Student: How does a binder grip a site where charged side chains crowd around hydrophobic ones, spread over helices, a loop and a strand? The target is a DUF7662 domain-containing protein from Alphaproteobacteria, and the binder is a nanobody.

The target sequence is: MAKYDPLADYLARSDKVRVSLTFDQIGELVGGLPPTAYEKNEWWANEDVRTTRHAQCKSWQRAGYKVSVDRCARIATFARTA

The starting nanobody is: EVQLVESGGGVVQPGGSLRLSCAASGFTSSSDDLYWYRQAAGIERELIAYILGGRPGRYVDSVKGRFTISRDNSENTMYLQMNSLRAEDTGLYYCARTRVSSSSDDDYTMGPIHWGQGTLVTVSS

Co-folded model of the target and the binder:
């Protein structure tokens, strides 16, 4: 199981249009978030899954979601793309 | 409110087996998400196995093929069967449980994580 697979599995399990998780909740699922996730929006970028090297980006997009973040509130909102 | 109590930890030789239990008090649901974590001394707690609702169990690579997570909803208990134990499996094992919750519309948020207090597993010759 890759580090971010629990996030992908949770999103797939939710089957909802919109899923909100705090950074702490994501961290509990995946074994901690790196400091960059708290410091930079770029860590959360919805990069092209065919070319990105960022496993976190692959996880939510493979589950059919794109993310938007509020780093001040420490909330990630995942919206279903289909 | 749900409270979780782990049991079944102990001292075992390498290659041995243990079965951990996690008993829930309060109302539970077959759609709850179930987790096992472990924490070795001096490091952060790590997720090692989980069941999301009615989906099959998932495992980190270091335990895949050796550990099995399961549930028994009639007794409000989840289990971790641990086989072929190794020294690196030594640690404090926690169960955790979340209730799926949703807002009134299309929105969905993760409910609070309920944690057990942990049961110690020591694998030593």
């Amino acid at each position: 199981m890759a580090k971010y697979d629990p996030l992908a599995d949770y999103l797939a399990r939710s089957d909802k249009v919109r899923v909100s998780l705090t950074f702490d909740q994501i961290g509990e699922l995946v074994g901690g978030l790196p400091p960059t996730a708290y410091e930079k929006n770029e860590w959360w970028a919805n990069e092209d899954v065919r070319t990105t090297r960022h496993a976190q980006c692959k996880s939510w997009q493979r589950a059919g979601y794109k993310v938007s973040v509020d780093r001040c509130a420490r909330i990630a909102t995942f919206a279903r793309t289909a | 409110e749900v409270q979780l109590v782990e049991s079944g930890g102990g001292v075992v030789q390498p290659g041995g087996s243990l079965r951990l239990s996690c008993a829930a008090s309060g109302f539970t649901s077959s759609s709850d998400d179930l987790y096992w974590y472990r924490q070795a001394a001096g490091i952060e707690r790590e997720l090692i196995a989980y069941i999301l609702g009615g989906r099959p169990g998932r495992y980190v690579d270091s335990v895949k093929g050796r550990f099995t997570i399961s549930r028994d909803n009639s007794e409000n208990t989840m289990y971790l069967q641990m086989n072929s134990l190794r020294a690196e499996d030594t640690g404090l094992y926690y169960c955790a449980r979340t209730r799926v919750s949703s807002s009134s519309d299309d929105d969905y948020t993760m409910g609070p994580i309920h944690w057990g207090q942990g049961t110690l597993v020591t694998v030593s010759s």

Tutor: It has to cover the hydrophobic surface without burying charges that lack a partner. Every structure and binding change we discuss is computed by a model, not measured. Numbering runs sequentially along each chain, with no antibody scheme. Mutations are always in the binder, and each design is compared with its parent sequence, the best so far.

Student: Would one expect Y50L to bind less well than the parent sequence?

Tutor: Yes, weaker binding is predicted. In CDR2, Y50 rests against target M1, P6 and D9 and hydrogen-bonds to D9. With leucine, the model finds no reliable complex. Leucine lacks both the ring and the polar group, and either loss could matter.

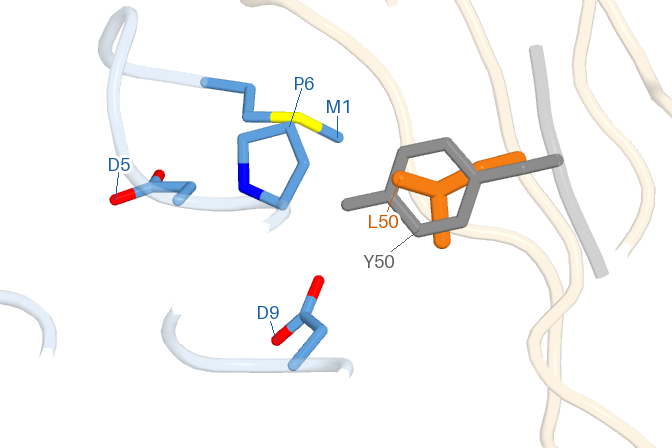
Y50L near target M1, D5, P6 and D9, with the old side chain gray, the new one orange and target residues blue. Dashes in these pictures mark polar contacts in a single prediction; only those that persist from model to model count as bonds in the text.

Student: Were the binder to carry Y59R, how would it fare?

Tutor: Worse, by prediction. Y59 in CDR2 only grazes target M1, and the variant has no dependable placement, so contacts don't explain the loss.

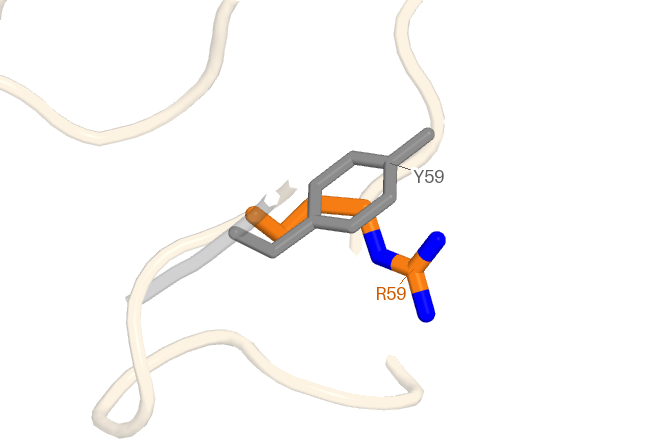
Y59R overlaid on the parent's pose, with no target residue near enough to draw.

Student: If we make S31V and L52F, do we lose predicted affinity?

Tutor: Yes, predicted affinity falls. S31 in CDR1 makes a backbone hydrogen bond to target R13, while L52 in CDR2 lies against target D9 and R13. The new complex is uncertain. Larger side chains may crowd this helix, but neither can be blamed alone.

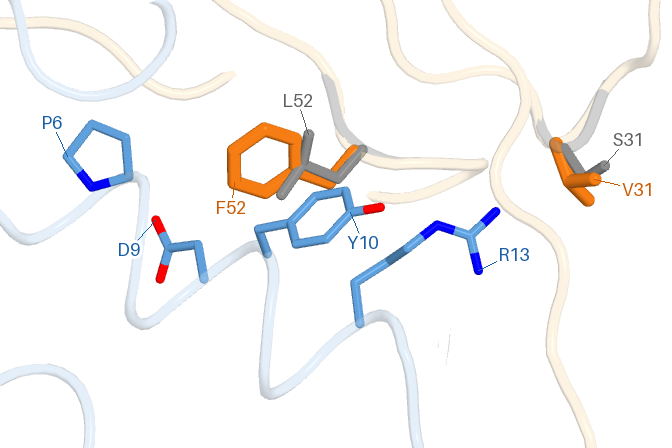
L52F and S31V overlaid on the parent's pose, with target P6, D9, Y10 and R13.

Student: Suppose I introduce R55Y, R58S, D106K and Y108E. What happens to binding?

Tutor: Modelled binding decreases, with no clear pose. In CDR2, R55 contacts target R13, and R58 forms salt bridges with target D5 and D9 that serine cannot make. In CDR3, Y108 covers target Y10, S14, K16 and V19, while D106 skims target K16, V17 and R18, where lysine might be repelled. Any of the four could contribute.

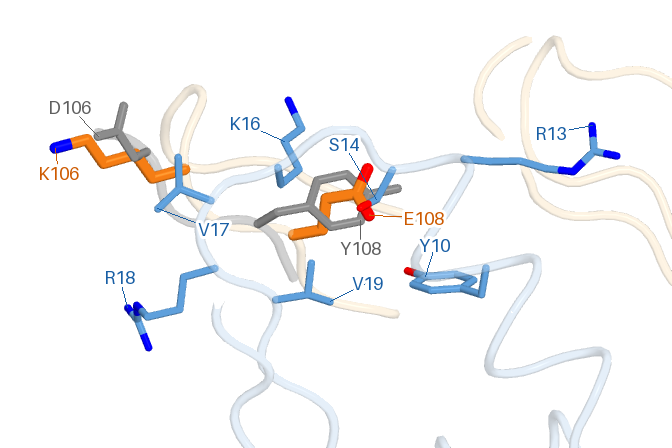
Y108E and D106K with target Y10, R13, S14, K16, V17, R18 and V19.

Student: For R55G, D107E, M110L and I113F, which way does binding move?

Tutor: Downward, in the prediction. Glycine removes the side chain lying on target R13. In the parent's CDR3, D107 pairs with target R18, M110 nestles among target Y10, L21, Q25 and L29, and I113 meets target E28. Without a trustworthy new structure, the cause stays open.

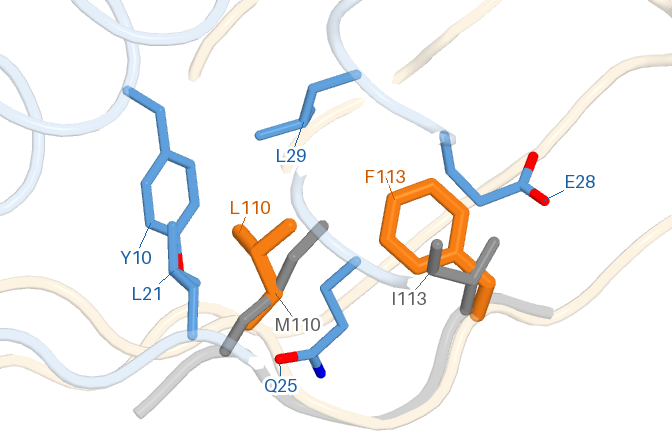
M110L and I113F overlaid on the parent's pose, with target Y10, L21, Q25, E28 and L29.

Student: Is weaker binding predicted for S31D, V100I, D106E and M110P?

Tutor: Yes, that is the prediction, and the pose is unresolved. V100 and D106 in CDR3 hardly reach the target, but M110 adds a backbone hydrogen bond to target Q25 to its packing. Proline is shorter and has no backbone NH, making it a plausible suspect.

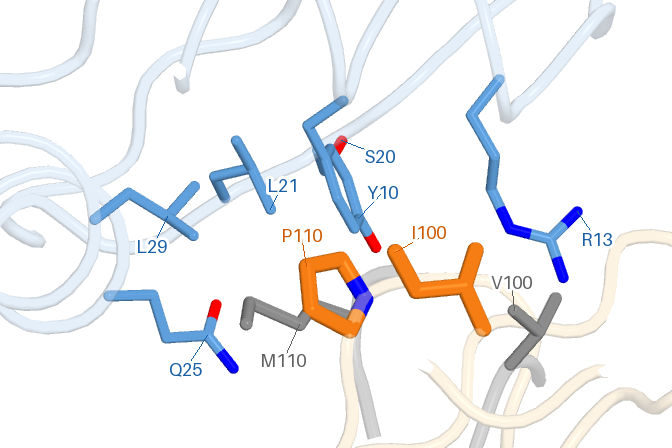
M110P and V100I overlaid on the parent's pose, with target Y10, R13, S20, L21, Q25 and L29.

Student: How would a binder carrying G53L, Y108F, T109R and M110N fare?

Tutor: It is predicted to do worse. G53 in CDR2 and T109 in CDR3 merely brush target R13 and Y10, respectively. Phenylalanine drops the hydroxyl of Y108, and asparagine would put a polar amide beside the target's leucines, though no convincing complex shows which change matters.

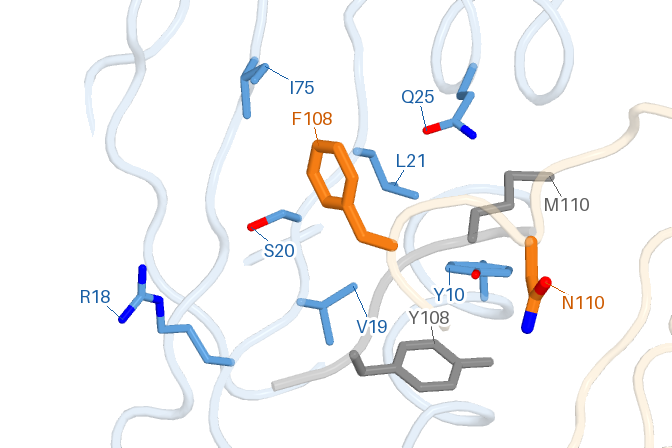
Y108F and M110N overlaid on the parent's pose, with target Y10, R18, V19, S20, L21, Q25 and I75.

Student: Do S31L and D33N cost us predicted affinity?

Tutor: Yes, computed affinity falls. Both CDR1 residues hold target R13, S31 by a backbone hydrogen bond and D33 by a salt bridge. The variant cannot be placed reliably. Removing the charge is a reasonable explanation, although the leucine may contribute.

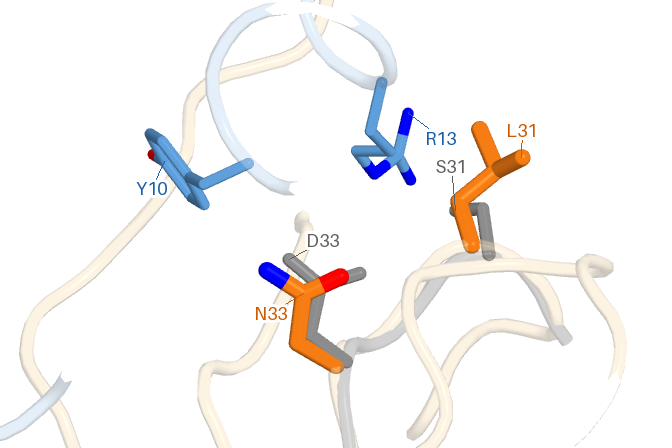
D33N and S31L overlaid on the parent's pose, with target Y10 and R13.

Student: Say I introduce Y108M and I113F. What happens?

Tutor: Predicted binding increases greatly, and this becomes the parent sequence. M108 keeps the tyrosine's packing partners and adds backbone-to-backbone hydrogen bonds with target R18 and S20. F113 reaches target Q25 as well as E28. Binder D105 and D106 gain backbone bonds to target K16 and V17, and framework R45 pairs with target E28, while the contacts of R58 with target D5 and V60 with target M1 disappear. A flexible residue at 108 may let CDR3 settle along the target's strand, but the mutations share the credit.

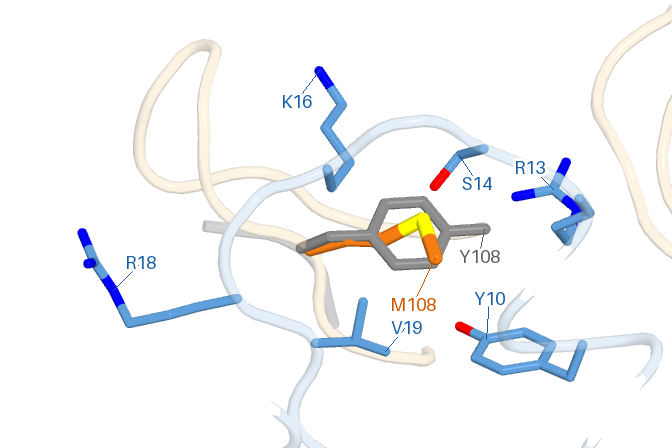
Y108M with target Y10, R13, S14, K16, R18 and V19.

Student: In which direction does D107E alone move binding, if at all?

Tutor: Upward, by prediction, and it is carried forward. The residue still lies against target R18 but trades that salt bridge for a hydrogen bond to target S20, presumably through glutamate's longer reach. Its earlier appearance in a losing group was a poor guide.

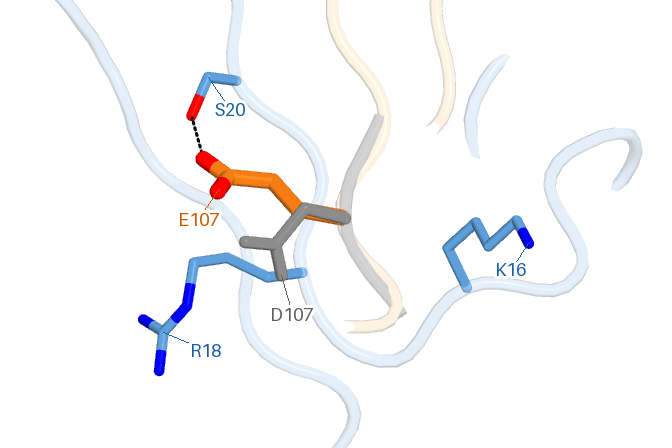
D107E with target K16, R18 and S20.

Student: Would one expect G53H with R55T to bind less well?

Tutor: No, comparable binding is expected, and the parent sequence stays. Position 53 remains marginal. T55 still contacts target R13 but loses arginine's hydrogen bond to the backbone of target A12. Binder S31 and V100 let go of target R13, perhaps offset by a salt bridge from E107 to target R18.

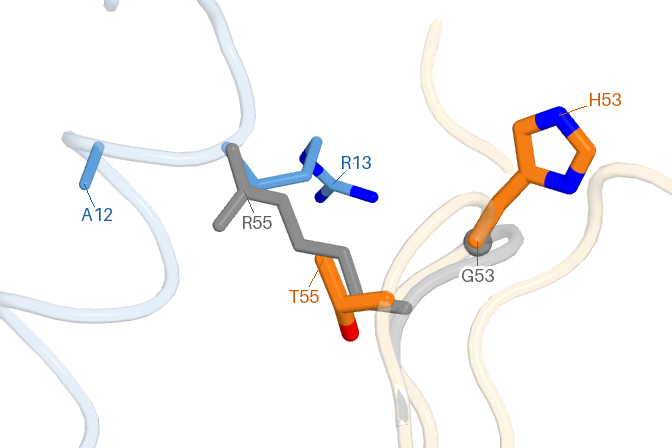
R55T and G53H with target A12 and R13.

Student: Were the binder to carry just M110L, how would it do?

Tutor: Far worse, the model predicts, with no credible pose. Methionine fits among target Y10, L21, Q25 and L29. Since leucine is also hydrophobic, this pocket seems to need methionine's slender, unbranched shape.

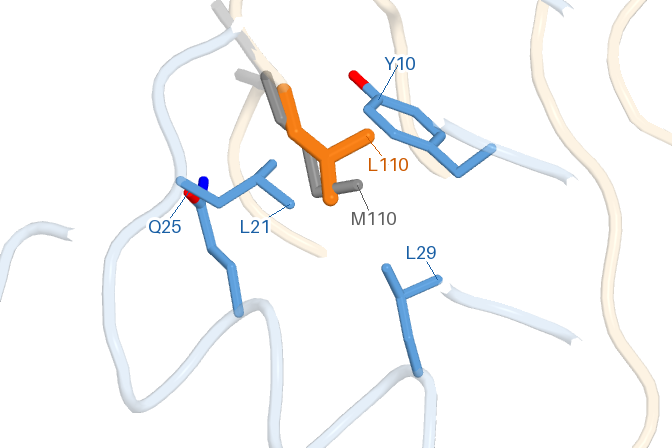
M110L with target Y10, L21, Q25 and L29.

Student: If we make Y50H and Y59M, is modelled affinity lost?

Tutor: Yes, predicted affinity drops. H50 keeps tyrosine's contacts, including the bond to target D9, and M59 gains a backbone bond with target M1. Elsewhere, framework L47 leaves target L29 and E107 loses its bond to target S20. The local contacts don't explain the decline.

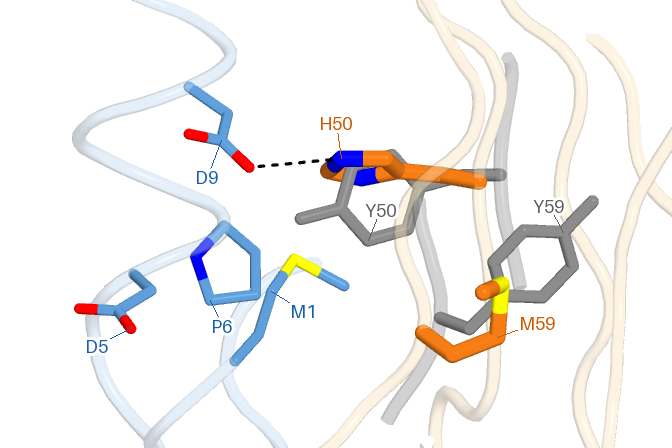
Y50H and Y59M with target M1, D5, P6 and D9.

Student: What happens if I introduce D33S and M110D?

Tutor: Computed binding decreases sharply, and no reliable complex emerges. Serine cannot keep the salt bridge to target R13, and aspartate would bring a charge into methionine's largely hydrophobic pocket. Both could hurt.

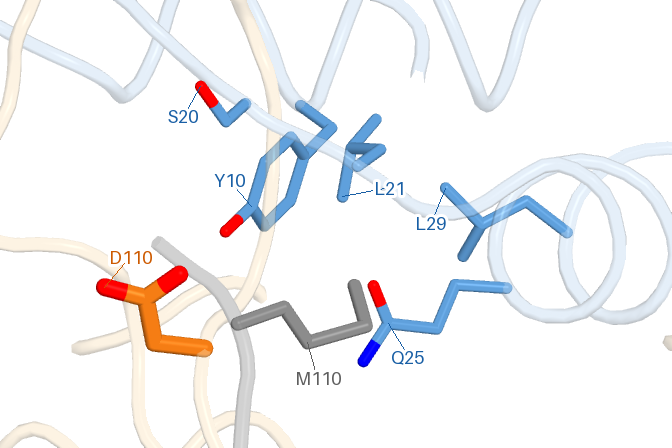
M110D overlaid on the parent's pose, with target Y10, S20, L21, Q25 and L29.

Student: Does Y59H shift binding in either direction?

Tutor: No real change is predicted, so it isn't kept. Like tyrosine, histidine only brushes target M1, and new contacts from D61 to target M1 and D105 to target R18 bring no evident benefit. This position may tolerate a ring better than arginine.

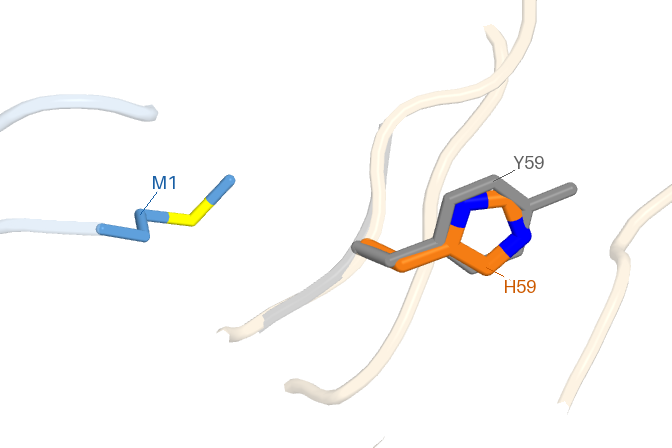
Y59H with target M1.

Student: Would weaker binding be predicted with R58F and M110Y?

Tutor: Yes, much weaker binding is predicted. R58 touches target M1 and pairs with target D9, a salt bridge phenylalanine cannot form. Tyrosine may be too bulky for the pocket around M110, although the variant's placement is too uncertain to tell.

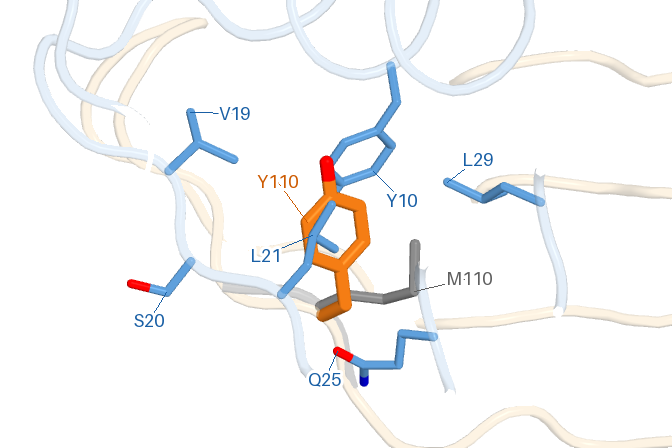
M110Y overlaid on the parent's pose, with target Y10, V19, S20, L21, Q25 and L29.

Student: How would Y50I, R55L, R58K and S103Y fare together?

Tutor: Far worse, by prediction. I50 retains target M1 but loses P6 and D9, and L55 gives up the bond to target A12 and most contact with R13. K58 preserves the salt bridge to target D9, while position 103 in CDR3 has no lasting contact either way. Despite some new bonds elsewhere, L47 loses target P6 and L29, and S31 loses target R13. The grip on the helices appears to loosen.

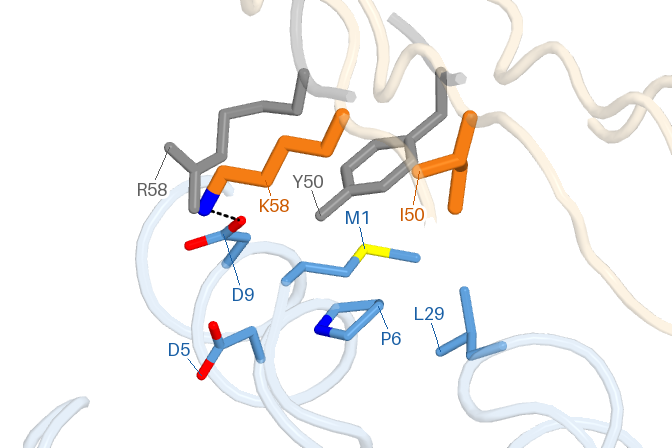
Y50I and R58K with target M1, D5, P6, D9 and L29.

Student: Do we lose predicted affinity with L52N?

Tutor: Yes, modelled affinity falls. Leucine covers target D9, Y10 and R13, whereas asparagine reaches only R13. New CDR3 contacts with target Y10, R13 and R18 apparently cannot replace that nonpolar packing.

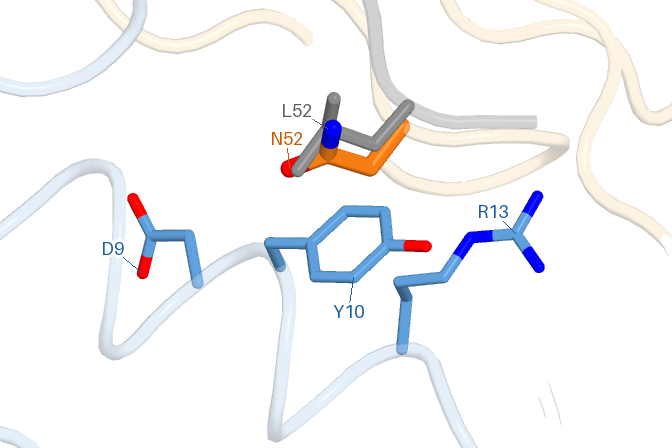
L52N with target D9, Y10 and R13.

Student: Suppose I introduce S102R, E107R, M108E and T109R. What happens to binding?

Tutor: Predicted binding increases, and all four CDR3 mutations are kept. E108 leaves target Y10 but hydrogen-bonds to S14, lies against K16 and V19, and keeps the backbone bonds to R18 and S20. Binder R107 loses the bond to target S20 and rests on target R18 despite their like charges. Binder R102 and R109 make little or no contact. S104 and M110 gain backbone bonds to target K16 and S20, while binder S31 and V100 lose contacts. Better strand pairing may outweigh the repulsion, but no single mutation can be credited.

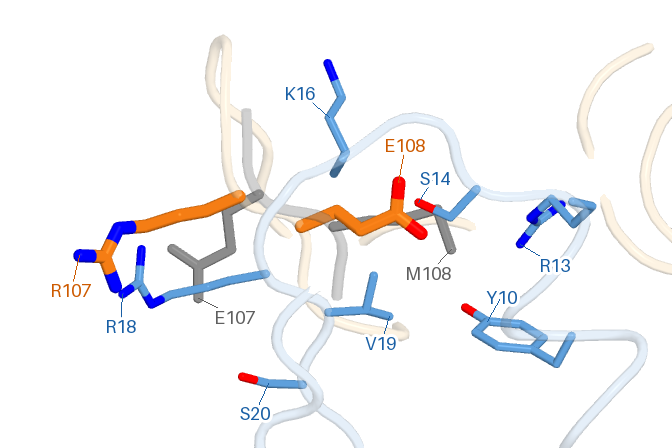
M108E and E107R with target Y10, R13, S14, K16, R18, V19 and S20.

Student: Which design is best overall?

Tutor: That one, which is predicted to bind far better than the start and has a confidently modelled interface. It carries S102R, D107R, Y108E, T109R and I113F.

Its sequence is: EVQLVESGGGVVQPGGSLRLSCAASGFTSSSDDLYWYRQAAGIERELIAYILGGRPGRYVDSVKGRFTISRDNSENTMYLQMNSLRAEDTGLYYCARTRVSRSSDDRERMGPFHWGQGTLVTVSS

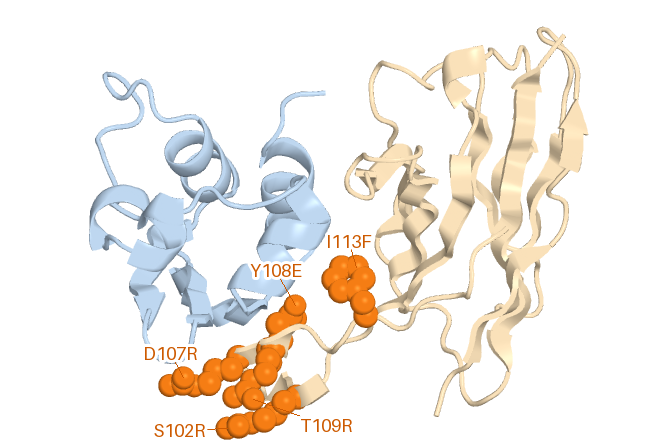
The whole final complex, with the target pale blue, the binder pale orange and side chains that differ from the start as orange spheres.

Student: So what does this target want from a binder?

Tutor: The predictions favor a CDR3 that pairs its backbone with target V17, R18 and S20 and sets M110 against target Y10, L21 and Q25. Methionine or glutamate at binder 108 accompanies that pairing, though neither is tested alone and glutamate also appears in a losing design. At 107, long side chains of either charge can be accommodated.

Along the helices, they favor Y50 over target P6 and D9, a nonpolar L52 against target D9 and Y10, and, less certainly, F113 over target Q25 and E28. Binder D33, R58 and R45 supply opposite charges for target R13, D9 and E28, respectively.

They argue against an aliphatic residue at binder 50, asparagine at 52, arginine at 59, probably a neutral residue at 33, and most clearly against replacing the methionine at 110.